User: What is the target, and where does the antibody sit on it? These are the sequences.

Target: MDLHEQLAEVMDATTFLAFVHALAADKRANNAWENTNVEAFLDAAIAWAEVSEFGIRQGLSPSNPWAQFATFLYCGKIYE

Starting antibody Fv: VH: EVQLVESGGGLVQPGGSLRLSCAASGFTQGIKKMHWVRQAPGKGLEWVARINPQDGNRRYADSVKGRFTISADTSKNTAYLQMNSLRAEDTAVYYCSRKIHSGGKIQEVWGQGTLVTVSS VL: DIQMTQSPSSLSASVGDRVTITCRASQDVYFFLAWYQQKPGKAPKLLIYSASNLESGVPSRFSGSRSGTDFTLTISSLQPEDFATYYCQQSDNYPYTFGQGTKVEIK

Predicted complex (target, then binder):
């Protein structure tokens, strides 16, 4: 299960939820996360969103808010 | 205005120990995520360790795992790198660095580095 | 560990030249890739974060791009102050890893 592959497929509620299931499983499997509590997770996701115009600077489109939201959650895991 | 200053480097024999300090000043909040990065003479950069005081999470490069311990004292705005069982390949300039997210911008601050030499 | 392979290891160029440096990740790192500039005796300086975003105060002649696991730093018109060593770094997975560096020298 590759989080990047699942993230790249996000385009609607169904694919978004599939990604979030994979992200939750990634945490349960004790894979290394940059941010390991809720406060750190949220702070990281917020920081990414603020500096990237919610991913537009990385090529995400406002026409696919599901990808923006999924990337927000992924950044909660790994963004510093 | 914001500044990081490393200290504690020096000459040490193999198997010895040193503690490096990274003092932060000019930051409006206390110490946040801090990294140590090293560079052997004439070589490239190697990430060494990272601490997040917010959640206590610490990460290490495999080359130093079990020998080095990163820590922080938030009351002193200082991060530390305790280096035990030093080896010749640990010889390097050690930098500390920190990212700042503010006003939708990123700023990354680095110290000047402190030299650690491990030699007989 | 994710290996970051830079090309070339060194290059010679003249002021005004367009310079391209590449960095390949051994596995997907999404956009979690930074570019640093380092001059002799100095700490590294962040140029590009998140693959393509310029750090504040970095000249617009610098740009970054991503295609899958391939990342590119471009200097559109090389200036005298750009002669330095450049490193990429991934921060998608621990341990964070740097490329081996690319030295840009005057021709």
């Amino acid at each position: 299960m590759d989080l990047h592959e699942q993230l790249a497929e996000v385009m609607d509620a169904t694919t978004f939820l599939a990604f979030v299931h994979a992200l939750a499983a990634d945490k349960r499997a004790n894979n290394a996360w940059e941010n390991t509590n809720v406060e750190a997770f949220l702070d990281a996701a917020i920081a990414w969103a603020e500096v990237s115009e919610f991913g537009i600077r990385q090529g995400l489109s406002p026409s696919n808010p599901w990808a923006q939201f999924a990337t927000f959650l992924y950044c909660g895991k790994i963004y510093e | 205005e914001v500044q990081l200053v490393e200290s504690g480097g020096g000459l040490v024999q193999p198997g010895g120990s040193l503690r490096l300090s990274c003092a932060a000043s000019g930051f409006t909040q206390g110490i946040k995520k801090m990294h140590w990065v090293r560079q052997a003479p004439g070589k490239g950069l190697e990430w060494v360790a990272r601490i997040n005081p917010q959640d206590g999470n610490r990460r290490y490069a495999d080359s130093v795992k079990g020998r080095f311990t990163i820590s922080a004292d938030t009351s002193k705005n200082t991060a530390y790198l305790q280096m035990n069982s030093l080896r010749a390949e640990d010889t390097a300039v050690y930098y500390c660095s920190r990212k700042i997210h503010s006003g939708g911008k990123i700023q990354e601050v680095w110290g000047q580095g402190t030299l650690v030499t491990v030699s007989s | 560990d994710i290996q970051m392979t830079q090309s070339p290891s060194s290059l010679s160029a003249s002021v005004g030249d367009r310079v391209t440096i590449t960095c390949r990740a051994s596995q997907d790192v999404y956009f979690f890739l930074a570019w640093y500039q380092q001059k002799p005796g100095k700490a590294p300086k962040l140029l590009i974060y998140s693959a393509s975003n310029l750090e504040s105060g970095v000249p617009s002649r610098f740009s970054g791009s991503r295609s899958g696991t391939d990342f590119t730093l471009t200097i559109s018109s090389l200036q005298p102050e750009d002669f330095a060593t450049y490193y990429c770094q991934q921060s998608d997975n621990y341990p964070y890893t740097f490329g081996q560096g690319t030295k840009v020298e005057i021709k």

Expert: The target is a bacterial DUF7660 domain-containing protein, possibly just one domain of it. The site combines helical residues, including His4, Trp48, Gln58, Tyr74 and Cys75, with loop residues Ala32 to Asn37, Tyr79 and Glu80.

H: and L: mark the antibody's heavy and light chains, each numbered sequentially; residues without a prefix belong to the target. All structures and binding effects here are predicted, not measured.

User: What happens in the first round, with H:Lys99→Arg + L:Asp28→Gly?

Expert: Computed binding is about level, so the starting design remains the baseline. In CDR-H3, arginine turns lysine's packing against Glu80 into a salt bridge, while glycine in CDR-L1 gives up most of the contact with His4. Gain and loss may cancel.

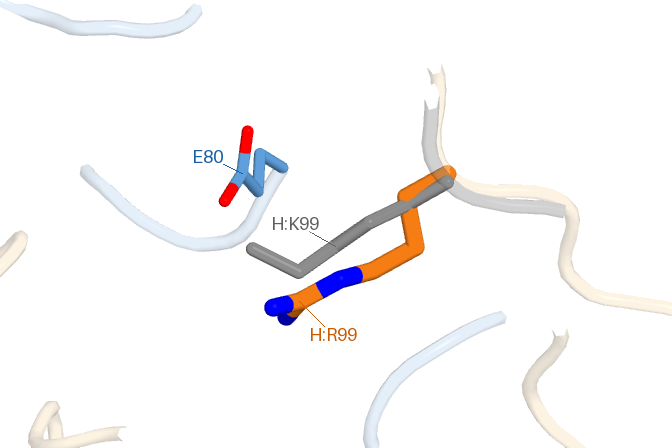
H:Lys99→Arg is shown beside Glu80, with the old side chain gray, the new one orange and the target blue. Throughout, dashed lines are the polar contacts of just the one model drawn; only those that persist from model to model count as bonds in the text.

User: How about L:Tyr30→Arg + L:Tyr49→Phe?

Expert: The predicted effect is strongly negative. L:Tyr30 lies against His4, Leu7 and Tyr74 and hydrogen-bonds to Thr71; arginine keeps only His4 and Leu7. Phenylalanine at framework position L:49 settles against Val51. A charge may suit the largely nonpolar patch around L:30 poorly, though neither mutation is tested alone.

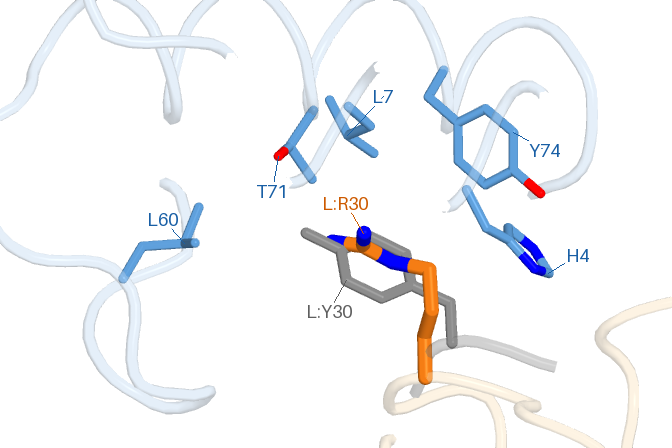
L:Tyr30→Arg is shown with His4, Leu7, Thr71 and Tyr74.

User: And L:Phe31→Tyr + L:Ser52→Tyr?

Expert: This pair comes out behind in the prediction. L:Phe31 nestles among Trp48, Gln58, Thr71 and Cys75, but tyrosine retains only Gln58, perhaps because its hydroxyl is hard to accommodate there. In CDR-L2, L:Tyr52 merely grazes Arg57 and Gln58, adding little over serine.

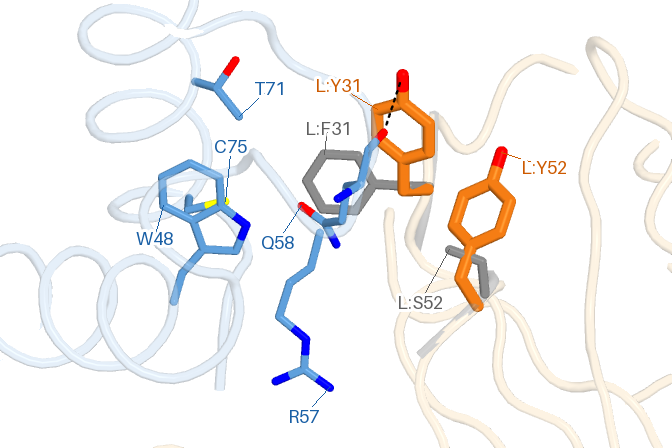
L:Phe31→Tyr + L:Ser52→Tyr is shown with Trp48, Arg57, Gln58, Thr71 and Cys75.

User: What does L:Asp92→Leu + L:Tyr96→Asn do?

Expert: Computed binding goes down. Both positions are in CDR-L3. Leucine trades aspartate's hydrogen bonds to His4 and Tyr74 for contact with Ile78, and the short asparagine loses tyrosine's bond to Glu34. The new nonpolar contact apparently cannot replace the polar ones.

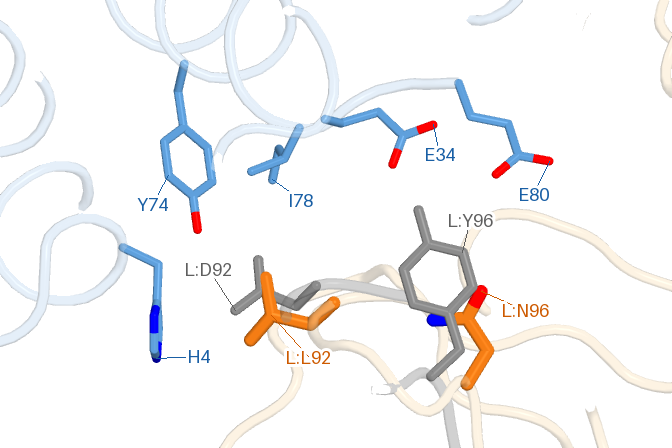
L:Asp92→Leu + L:Tyr96→Asn is shown with His4, Glu34, Tyr74, Ile78 and Glu80.

User: What about L:Phe32→Gly + L:Ser50→Gly?

Expert: The design is much less likely to bind, by the model. L:Phe32 covers Tyr74, Cys75, Ile78 and Tyr79, and glycine leaves that hydrophobic surface unattended. L:Gly50 still reaches Gln58, through a backbone hydrogen bond, so the missing ring is the likelier cause.

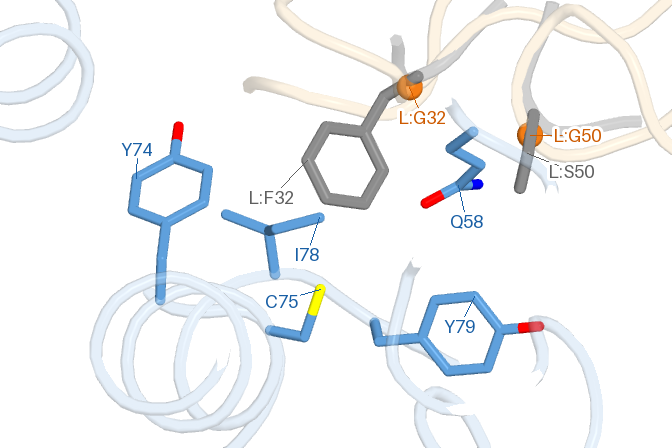
L:Phe32→Gly + L:Ser50→Gly is shown with Gln58, Tyr74, Cys75, Ile78 and Tyr79.

User: How does H:Arg50→Thr + L:Phe32→Tyr fare?

Expert: It is expected to reduce affinity sharply. No reliable bound arrangement emerges, so the new contacts are unknown. Threonine cannot reproduce the salt bridge from H:Arg50 in CDR-H2 to Glu34, and tyrosine brings a hydroxyl to the hydrophobic surface under L:Phe32. Either could be responsible.

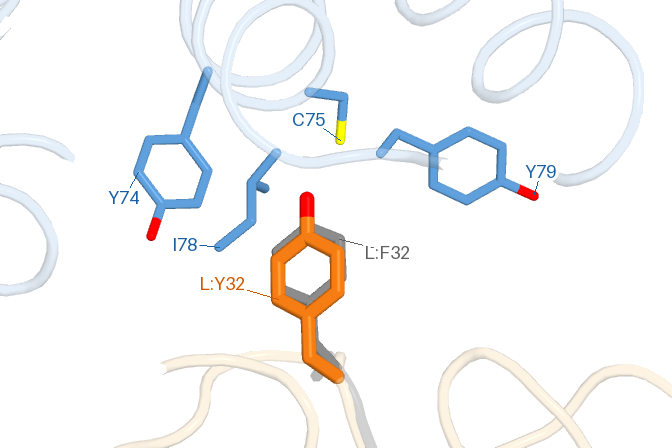
L:Phe32→Tyr is shown with Tyr74, Cys75, Ile78 and Tyr79.

User: And L:Phe31→Glu + L:Tyr49→Phe?

Expert: The predicted effect is negative. Glutamate keeps Gln58 but loses Trp48, Thr71 and Cys75, plausibly because a carboxylate is costly to bury. Neighboring L:Tyr30 also lets go of Thr71 and Tyr74. L:Phe49, like the tyrosine it replaces, hardly meets the target.

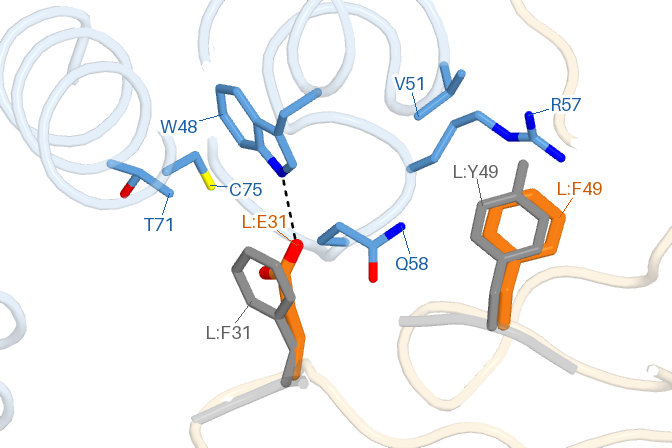
L:Phe31→Glu + L:Tyr49→Phe is shown with Trp48, Val51, Arg57, Gln58, Thr71 and Cys75.

User: What comes of H:Lys33→Phe + L:Tyr96→Asn?

Expert: Computed binding goes down. In CDR-H1, phenylalanine still rests against Glu34 and Glu80, but lacks lysine's salt bridge to Glu34 and hydrogen bonds to Asn35 and the Tyr79 backbone. L:Asn96 again loses the Glu34 bond. This acidic region seems to need more than bulk.

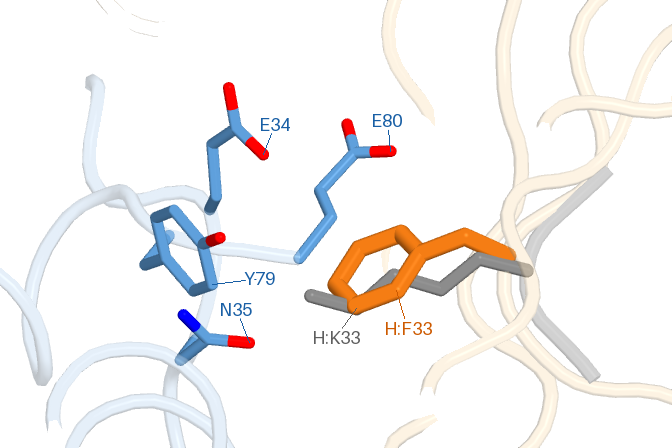
H:Lys33→Phe is shown with Glu34, Asn35, Tyr79 and Glu80.

User: What about L:Ser52→Asn + L:Tyr96→Arg?

Expert: This pair comes out ahead in the prediction and becomes the baseline. Where tyrosine hydrogen-bonded to Glu34, the long, positive arginine forms salt bridges with both Glu34 and Glu80. L:Asn52 bonds to the backbone of Arg57, which serine only brushed. Both may contribute, despite H:Lys33 losing contact with Tyr79 and Glu80.

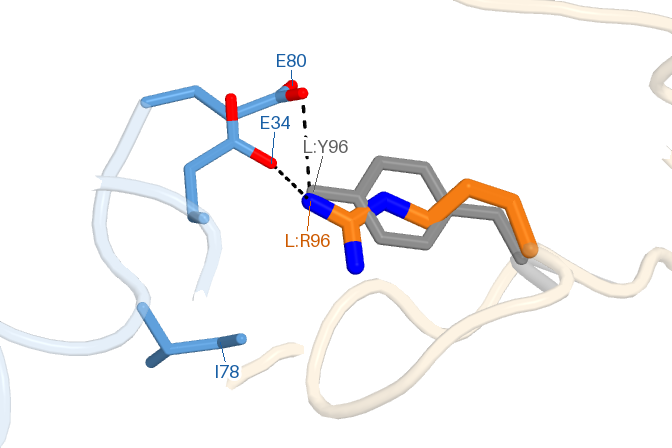
L:Tyr96→Arg is shown with Glu34, Ile78 and Glu80.

User: From there, what does H:Met34→Ile + L:Asn53→Ile do?

Expert: It is expected to enhance affinity, and both mutations are carried forward. L:Asn53 touched Arg57 and bonded to Gln58; isoleucine lies against Val51 and Ser52, a reasonable match for a nonpolar side chain. Nearby, L:Tyr49 gains contacts with Tyr79 and the Glu80 backbone. Neither residue at H:34 steadily touches the target, so contacts cannot explain any share it has.

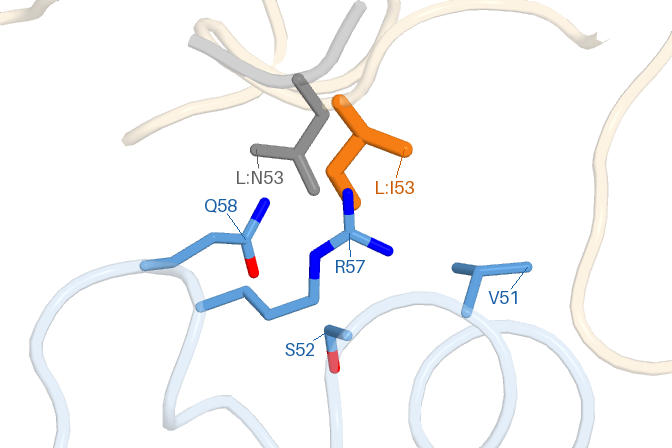
L:Asn53→Ile is shown with Val51, Ser52, Arg57 and Gln58.

User: And L:Tyr30→Leu + L:Tyr94→Phe?

Expert: Computed binding goes up, making this the new baseline. Leucine touches His4 and Tyr74, giving up tyrosine's contacts with Leu7 and Thr71. L:Phe94 stays against Ala32 and Glu34 without the hydrogen bond to Glu34. Elsewhere, L:Asp28 gains a bond to His4. The contacts do not clearly explain the improvement, but both hydroxyls appear dispensable.

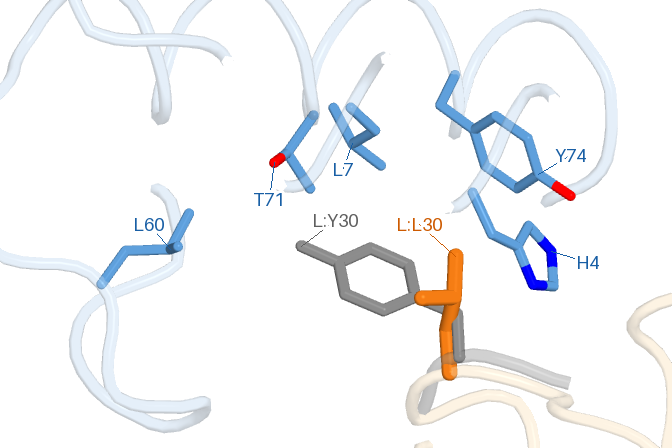
L:Tyr30→Leu is shown with His4, Leu7, Thr71 and Tyr74.

User: How does H:His35→Arg + L:Ser91→Glu compare?

Expert: The predicted effect is neutral, and the baseline stays. Arginine loses histidine's hydrogen bond to Glu80, while L:Glu91 places a like charge near that residue, where serine only skimmed Ile78. Both look unfavorable, but new bonds from H:Asn57 to the Trp33 and Glu34 backbone may compensate.

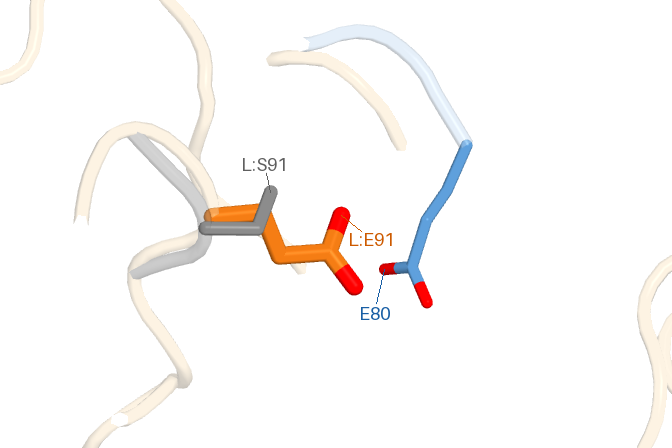
L:Ser91→Glu is shown beside Glu80.

User: What about L:Phe31→Val + L:Ser50→Tyr?

Expert: It falls far behind in the prediction. Valine keeps only Gln58 of phenylalanine's partners. L:Tyr50 replaces a backbone bond to Gln58 with broad contact across Trp48, Val51, Gln58 and Tyr79, and bonds to Tyr79, but L:Phe32 and L:Tyr49 both lose that residue. The added ring may displace useful contacts without making up for the one removed.

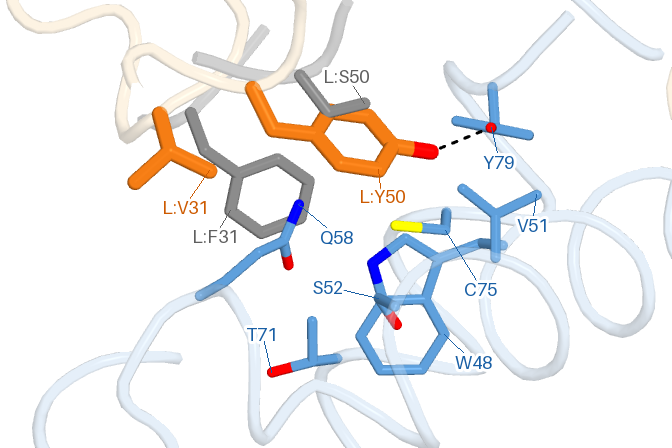
L:Phe31→Val + L:Ser50→Tyr is shown with Trp48, Val51, Gln58, Thr71, Cys75 and Tyr79.

User: And H:Gln54→Leu + H:Asp55→Pro?

Expert: By the model, the design is less likely to bind. In CDR-H2, H:Gln54 touches Ala40 and bonds to Asn37 and Asp43, while H:Asp55 bonds to Thr36. Leucine and proline make only glancing contact, suggesting that this polar edge suits the nonpolar pair poorly.

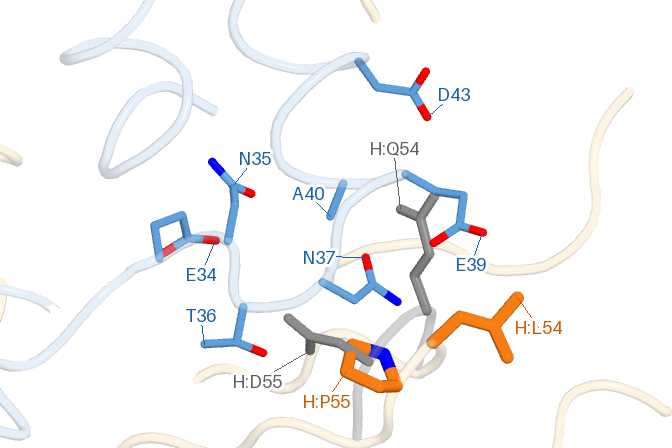
H:Gln54→Leu + H:Asp55→Pro is shown with Thr36, Asn37, Ala40 and Asp43.

User: What happens with L:Phe31→Lys + L:Asn52→Phe?

Expert: Computed binding drops steeply. Lysine bonds to the Gln58 backbone but abandons Trp48, Thr71 and Cys75. L:Phe52 leans on Gln58 and cannot make asparagine's hydrogen bonds to Arg57 and Gln58. Each position probably receives the wrong chemistry for its surroundings.

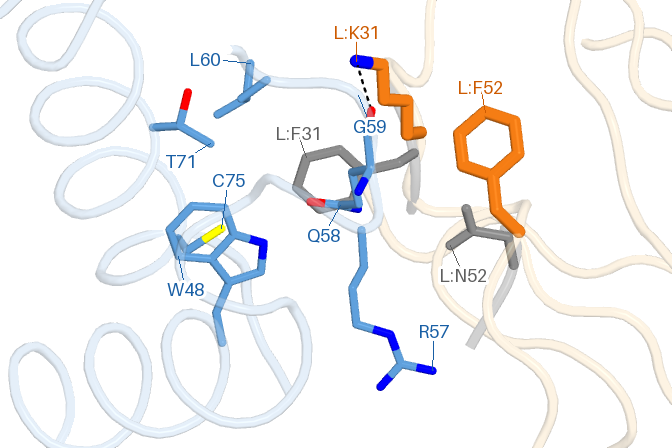
L:Phe31→Lys + L:Asn52→Phe is shown with Trp48, Arg57, Gln58, Thr71 and Cys75.

User: How about H:Gly104→Ile + L:Asp92→Thr?

Expert: The predicted effect is strongly negative. Threonine keeps the bond to Tyr74 but, like leucine earlier, loses His4. H:Ile104 only skims Glu50 and Val51, as glycine did, yet H:Lys99 and H:His101 lose packing against Glu80. A shifted CDR-H3 may add to the cost.

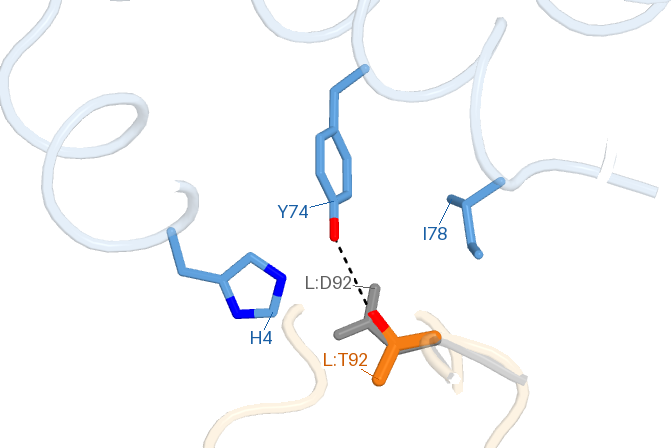
L:Asp92→Thr is shown with His4, Tyr74 and Ile78.

User: And H:Asn52→Ser + H:Gly104→Pro?

Expert: Computed binding is essentially unchanged, so neither mutation is kept. Serine drops asparagine's faint contacts with Glu34, Asn35 and Ala40, and proline remains at the fringe of Glu50 and Val51. L:Arg96 loses its Glu80 salt bridge while H:Ile106 gains contact with Val51, possibly an even trade.

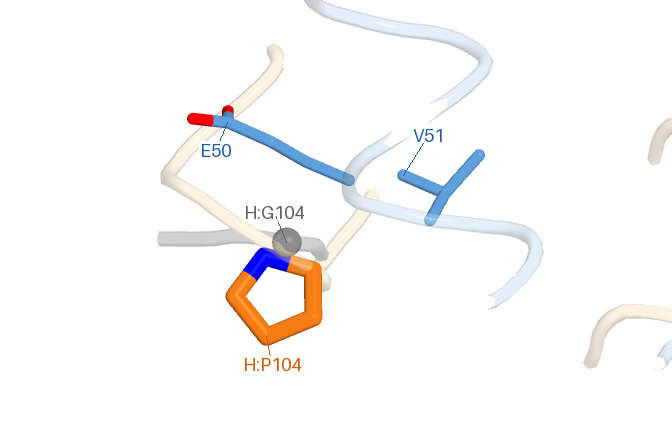
H:Gly104→Pro is shown with Glu50 and Val51.

User: What does H:Asp55→Ser + L:Tyr49→Asp do?

Expert: It comes out about even in the prediction, leaving the baseline in place. Serine loses the bonds to Thr36. L:Asp49 gives up Glu80 but stays against Tyr79 and bonds to it, while H:Lys99 picks up the Glu80 backbone. The Thr36 bonds thus seem replaceable, so their loss alone may not explain the earlier leucine and proline result.

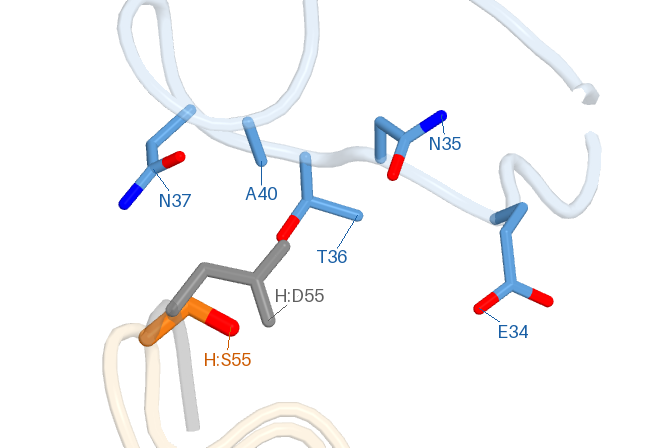
H:Asp55→Ser is shown with Glu34, Asn35, Thr36, Asn37 and Ala40.

User: Which design is best overall?

Expert: The one carrying H:Met34→Ile + L:Tyr30→Leu + L:Ser52→Asn + L:Asn53→Ile + L:Tyr94→Phe + L:Tyr96→Arg. It comes out far ahead of the start in the prediction, with a confidently modelled interface.

Its sequence is: VH: EVQLVESGGGLVQPGGSLRLSCAASGFTQGIKKIHWVRQAPGKGLEWVARINPQDGNRRYADSVKGRFTISADTSKNTAYLQMNSLRAEDTAVYYCSRKIHSGGKIQEVWGQGTLVTVSS VL: DIQMTQSPSSLSASVGDRVTITCRASQDVLFFLAWYQQKPGKAPKLLIYSANILESGVPSRFSGSRSGTDFTLTISSLQPEDFATYYCQQSDNFPRTFGQGTKVEIK

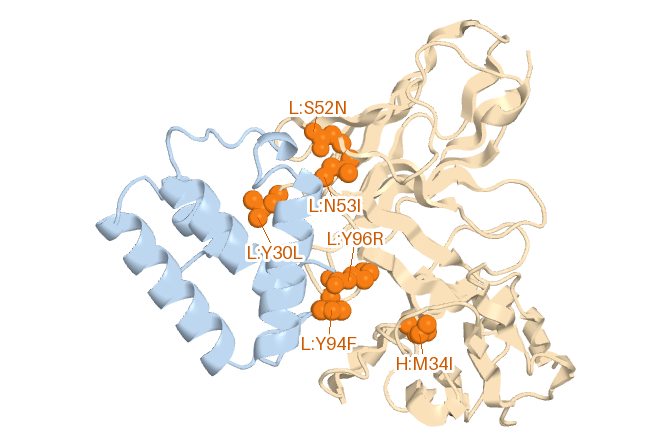
The whole final complex is shown with the target pale blue, the antibody pale orange and the changed side chains as orange spheres.

User: So what does this target want from a binder?

Expert: The predictions favor phenylalanine at L:31, among Trp48, Gln58, Thr71 and Cys75, and at L:32, over Tyr74, Cys75, Ile78 and Tyr79. Every round that replaces either falls behind. Nonpolar side chains also suit the borders: leucine at L:30, isoleucine at L:53 and phenylalanine at L:94.

Around Glu34 and Glu80, they favor positive charge, supplied by H:Lys33, H:Arg50, H:Lys99 and L:Arg96, although adding arginine at H:35 brings no evident gain. They also favor well-placed hydrogen bonds: L:Asp92 to His4 and Tyr74, L:Asn52 to Arg57 and Gln58, and probably H:Gln54 to Asn37 and Asp43.

The modelled outcomes argue against charge at L:30 or L:31, smaller side chains or added hydroxyls at L:31 and L:32, and nonpolar replacements for those polar anchors. Since all mutations come in pairs, each single-position preference remains an inference.